# Side-chain changes in a nanobody against a MarR-type protein

The target is an HTH marR-type domain-containing protein from Enterococcaceae. The modelled binding site is mostly helical, combining charged and hydrophobic residues from the early and late parts of the chain with a few loop positions. All structures and binding outcomes described here come from computation, and none has been measured.

Target sequence: MTFAEEAERELMQLLVQNRHGAFSKIEKSSKGANIVIKVLDRLGEPTNPKQLAETLNLSTARIAAVLGNLEKRGLISRTMDPDDRRRINVSLTDSGRKAAKAEKQEMRNKIIRVFELMGEDDTKKYLELTVKFVDYSKKLSMEGESDQ

Starting nanobody sequence: EVQLVESGGGVVQPGGSLRLSCAASGFTIKHNYLYWYRQAAGIERELIAAIWKTGELTYVDSVKGRFTISRDNSENTMYLQMNSLRAEDTGLYYCAREPLFFDGGFFFALKFISWGQGTLVTVSS

In the starting model, the binder's CDR1 and CDR2 loops face the target helix bearing D135, K138, K139 and M142. Its long CDR3 loop also reaches the target's I35 to T55 stretch.

## 1. P99Q

Binder P99, in CDR3, only grazes target R42 and L43. With P99Q, the predicted affinity for the target falls, and the starting design remains the current lead.

The variant cannot be placed reliably on the target, so the contacts of Q99 are unknown. Since proline restricts the backbone, its value here may lie in shaping CDR3 more than in touching the target.

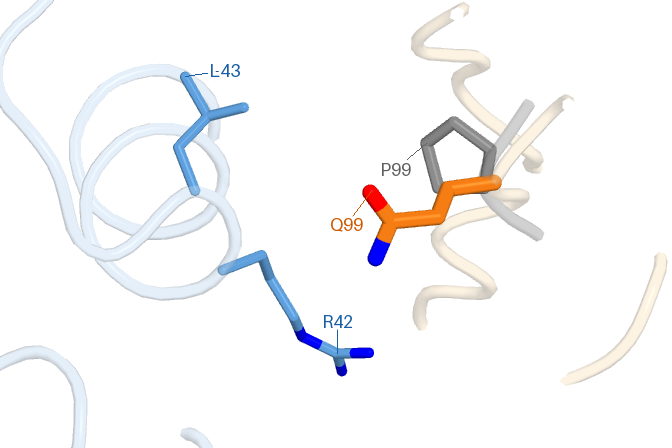
P99Q near target R42 and L43, with the old side chain in gray, the new one in orange and target residues in blue. In every panel, a dashed line is a polar contact in that particular model; the description keeps to bonds found in a majority of the models.

## 2. W52R

Binder W52, in CDR2, lies against target D135, K138, K139 and M142. The prediction classifies W52R as affinity-reducing, and the change is dropped.

No dependable bound structure emerges. Arginine probably gives up the broad packing face of tryptophan while bringing a positive charge close to the target's lysines.

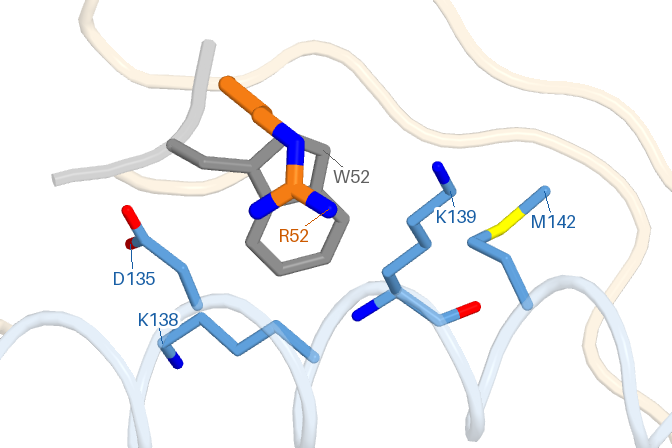
W52R beside target D135, K138, K139 and M142.

## 3. Y33W

Binder Y33, in CDR1, hydrogen-bonds to target D135 and rests against K138. Should Y33W be made, recognition of the target is expected to continue essentially unaltered. The current lead keeps Y33.

W33 preserves both interactions and also contacts target V134. Tyrosine and tryptophan each combine an aromatic ring with a hydrogen-bond donor, which may explain why either serves.

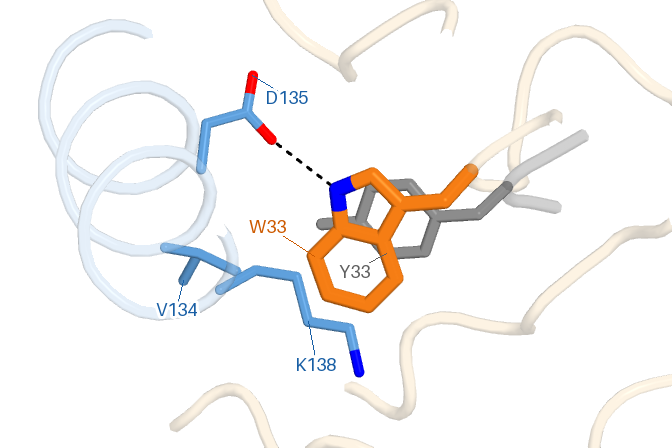
Y33W with target V134, D135 and K138.

## 4. F108L

Binder F108, in CDR3, sits against F23 in a target loop. The F108L variant, set against the current lead, is predicted to be a roughly equivalent binder and is not carried forward.

L108 makes only slight contact with target I35. Elsewhere, binder D103 gains packing against target K38, binder F112 trades target E45 for T55, and binder F101 loses target I35 and K38. These shifts may offset one another, and an aromatic ring appears dispensable at position 108.

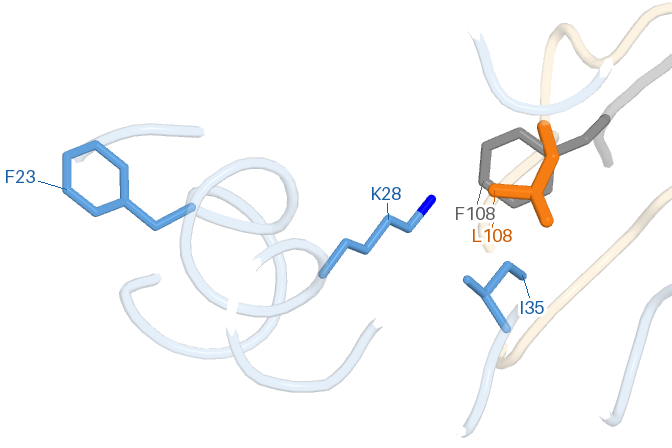
F108L with target F23, K28 and I35.

## 5. S114H

Binder S114, in CDR3, forms a hydrogen bond with the target loop residue E45. With S114H, the computed affinity falls, so serine stays.

The bound position of the variant is uncertain. Histidine can also donate a hydrogen bond, but its ring may be too bulky to approach the carboxylate as the small serine hydroxyl does.

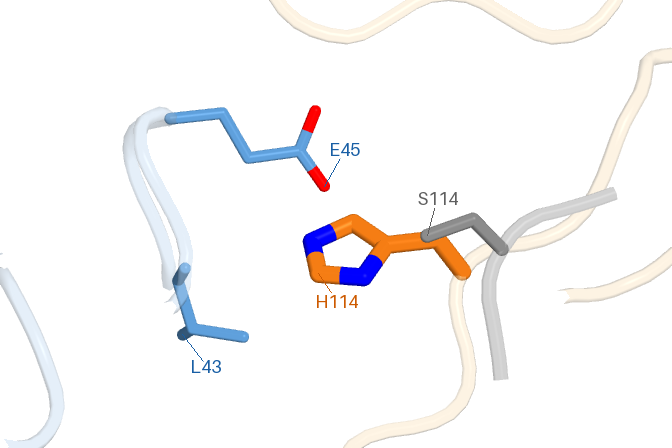
S114H near target L43 and E45.

## 6. W52D

This change puts aspartate in place of binder W52, which covers target D135, K138, K139 and M142. W52D is predicted to belong to the affinity-reducing class, and the current lead stands.

The model gives no trustworthy contacts for D52. Aspartate might complement the lysines, but it is short and could repel D135. Since both charges fare poorly here, loss of the large aromatic surface is the simplest shared explanation.

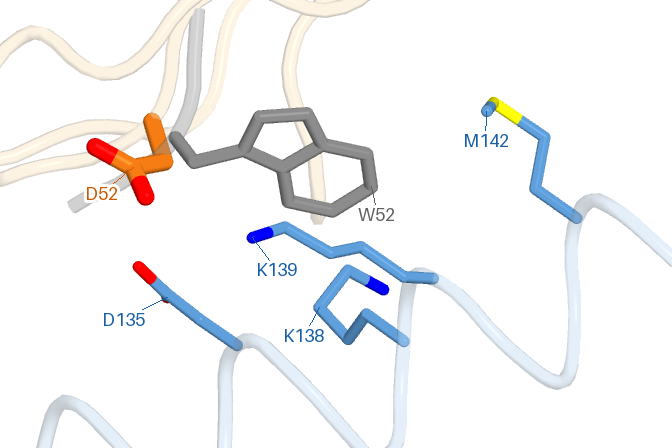
W52D laid onto the earlier design's pose, with target D135, K138, K139 and M142.

## 7. Y33N

Asparagine replaces binder Y33, the CDR1 partner of target D135 and K138. Should Y33N be made, recognition is predicted to deteriorate, so tyrosine is retained.

The variant has no well-defined placement. Asparagine can form hydrogen bonds but lacks the reach and flat ring of tyrosine. Together with the tolerance for tryptophan, this suggests that polarity alone is insufficient at position 33.

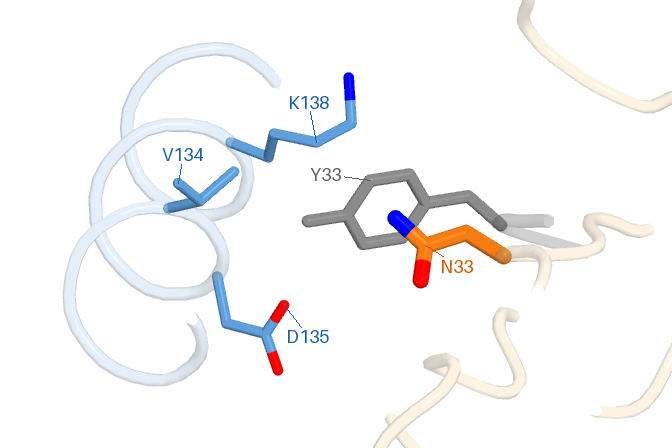
Y33N superimposed on the earlier design's pose, with target V134, D135 and K138.

## 8. F112Y

Binder F112, in CDR3, packs against target L43, E45 and Q51. Compared with the current lead, the F112Y variant is a stronger binder in the prediction, and it becomes the new lead.

Y112 keeps that packing and adds a hydrogen bond to target E45. The likely benefit is that the added hydroxyl finds an acidic partner while the ring continues to cover the same surface.

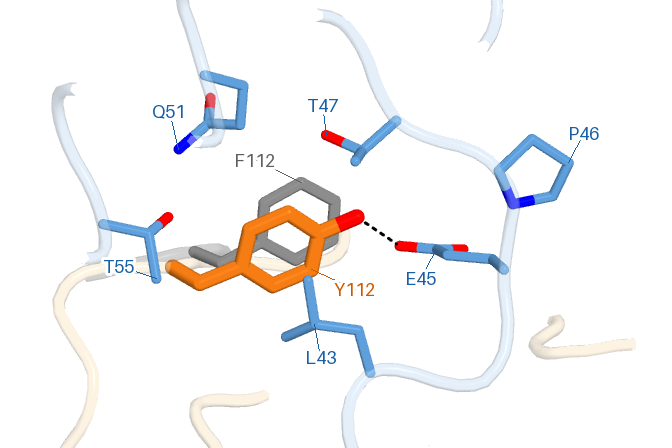
F112Y among target L43, E45, P46, T47, Q51 and T55.

## 9. W52R

W52R is now made in the lead carrying Y112, where binder W52 still lies against target D135, K138, K139 and M142. Its computed classification is strongly affinity-reducing, and W52 is kept.

Once more, the complex cannot be modelled with confidence. The hydrogen bond added in CDR3 apparently does not make up for removing the tryptophan from CDR2.

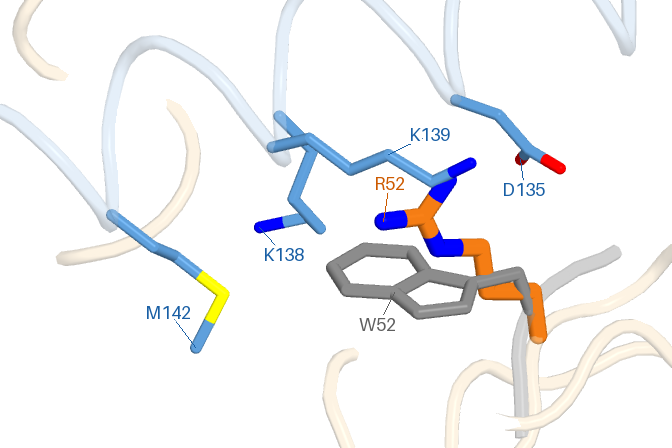
W52R overlaid on the earlier design's pose, with target D135, K138, K139 and M142.

## 10. F107L

Binder F107, in CDR3, contacts target L127 and T130. With F107L, the predicted affinity rises, and the current lead now carries both F107L and F112Y.

L107 keeps the contact with T130 and meets V134 in place of L127. Binder Y33 also gains a hydrogen bond to the backbone of target V134. The smaller, branched side chain may fit this helical surface better and let CDR1 settle against it.

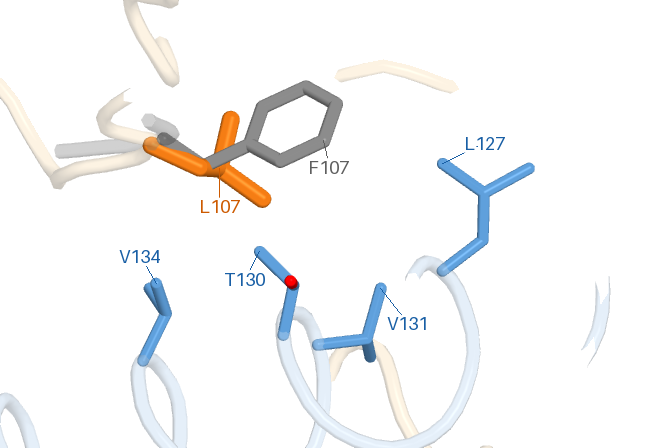
F107L with target L127, T130, V131 and V134.

## 11. F108G

In the current lead, binder F108 merely brushes target V134. Should F108G be made, recognition is expected to deteriorate sharply, and the change is not kept.

No reliable arrangement is found for the variant, and the faint original contact does not explain so large an effect. Leucine is tolerated here in the starting design, whereas glycine removes the side chain and frees the backbone. Hydrophobic bulk may therefore help CDR3 hold its shape.

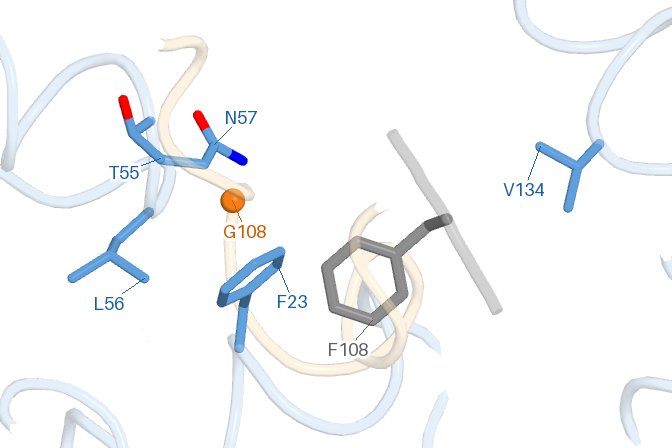
F108G laid onto the earlier design's pose, with target F23, T55, L56, N57 and V134.

## 12. R97K

Binder R97, in CDR3, hydrogen-bonds to the backbone of target L43 while lying near the positive charge of target R42. The R97K variant is predicted to be a far weaker binder than the current lead, which keeps R97.

The contacts of K97 cannot be assigned. Lysine retains the charge, and presumably any repulsion from R42, but lacks arginine's longer reach and flat guanidinium group. The position probably depends on that hydrogen-bonding geometry.

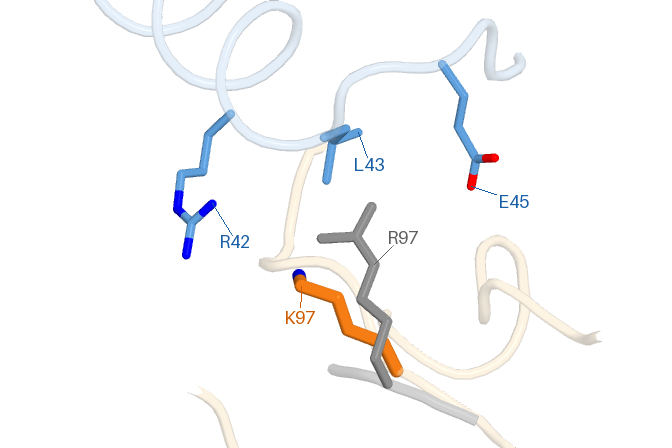
R97K superimposed on the earlier design's pose, with target R42, L43 and E45.

## 13. K53H

Binder K53, in CDR2, rests against target V131 and hydrogen-bonds through its backbone to target D135. The prediction places K53H among the affinity-reducing changes, so lysine stays.

H53 preserves both interactions, while binder Y33 loses its packing against target V134. The contacts at position 53 do not account for the result, although the stiffer ring might subtly shift how the neighbouring loops sit.

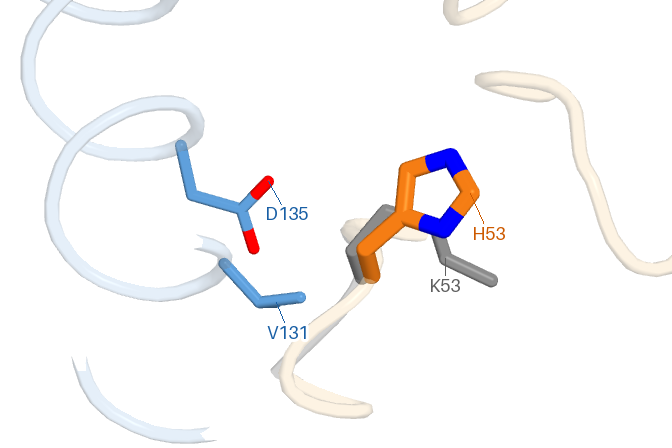
K53H beside target V131 and D135.

## 14. H31Y, N32D and Y112F

In CDR1, binder H31 makes a backbone hydrogen bond to target R42, which binder N32 touches only lightly. In CDR3, Y112 packs against target L43, E45 and Q51 and hydrogen-bonds to E45. With H31Y, N32D and the reversion Y112F together, the modelled affinity rises, and this variant becomes the current lead.

Y31 keeps the backbone bond, and D32 forms a salt bridge with R42. F112 retains its packing but gives up the bond to E45. Elsewhere, binder K53 gains contact with target D135, binder R97 gains a hydrogen bond to the target R42 backbone, and binder Y33 loses packing against target V134.

The salt bridge is a plausible contributor, since it brings a negative charge to where target R42 and binder R97 lie close together. No variant isolates any of these changes in this lead, however, so none can be given the credit.

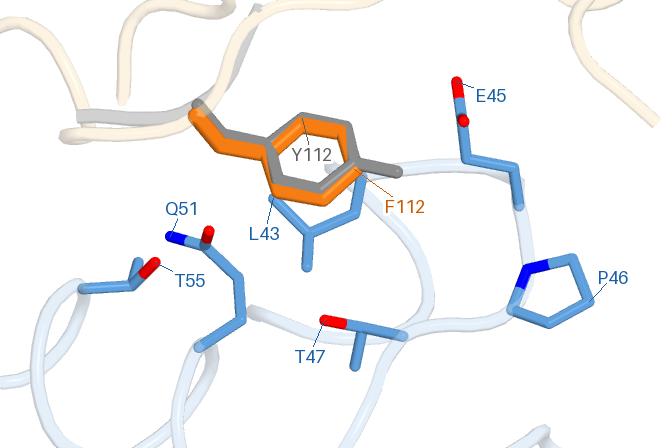
Y112F among target L43, E45, P46, T47, Q51 and T55.

## 15. Y35M, F101Y and F102S

Binder Y35, in CDR1, contacts target M142. In CDR3, F101 nestles among target F23, I35, K38, V39 and R42, and F102 meets target I111. Should Y35M, F101Y and F102S be made together, predicted recognition deteriorates greatly, and the current lead is unchanged.

The variant yields no credible bound model. Y101 may push a hydroxyl into largely nonpolar surroundings, S102 removes a hydrophobic ring, and M35 may cover M142 less well. Their individual effects cannot be separated.

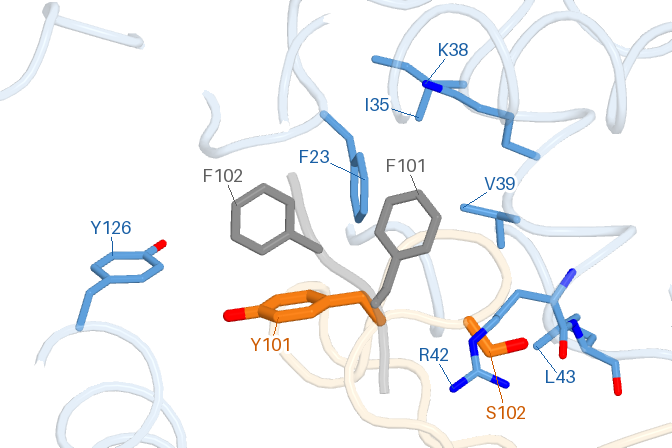
F101Y and F102S overlaid on the earlier design's pose, with target F23, I35, K38, V39, R42, L43 and Y126.

## Final design

The best design overall is the lead from trial 14, which differs from the start by H31Y, N32D and F107L. It is predicted to bind far better than the starting design, and its interface is modelled with moderate confidence.

Final sequence: EVQLVESGGGVVQPGGSLRLSCAASGFTIKYDYLYWYRQAAGIERELIAAIWKTGELTYVDSVKGRFTISRDNSENTMYLQMNSLRAEDTGLYYCAREPLFFDGGFLFALKFISWGQGTLVTVSS

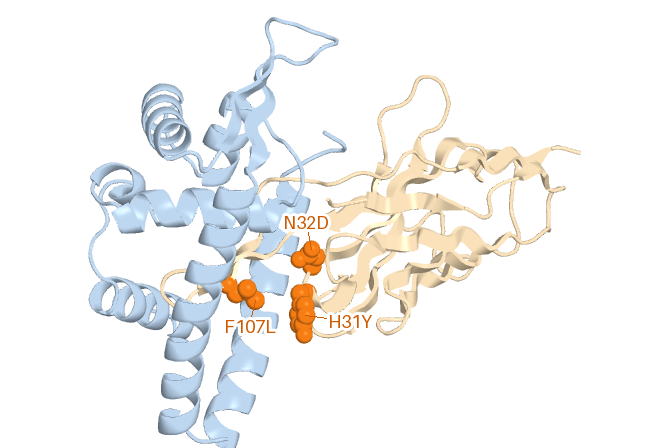
The whole final complex, with the target in pale blue, the binder in pale orange and the side chains that differ from the start as orange spheres.

## What the predictions favor for this target

Along the target helix from T130 to M142, the predictions favor tryptophan at binder position 52 and an aromatic hydrogen-bond donor, tyrosine or tryptophan, at 33. They prefer lysine to histidine at 53 and leucine to phenylalanine at 107. Binder T54 hydrogen-bonds to target D135, and binder E56 and E98 pair with target K139 and K138, respectively, although these positions are untested.

Around target R42 to E45, the predictions favor binder R97, P99 and a small hydroxyl side chain at 114. Position 112 suits an aromatic ring: tyrosine is preferred as a single change, though the final design has phenylalanine. D32, paired with target R42, and Y31 are supported only as part of a combined change. Position 108 appears to need hydrophobic bulk, whether phenylalanine or leucine.

The predictions argue against arginine or aspartate at 52, asparagine at 33, lysine at 97, glutamine at 99, glycine at 108 and histidine at 114, as well as the joint replacement tried at Y35, F101 and F102. Even CDR3 residues that scarcely meet the target deserve caution, because they may hold the rest of the loop in place.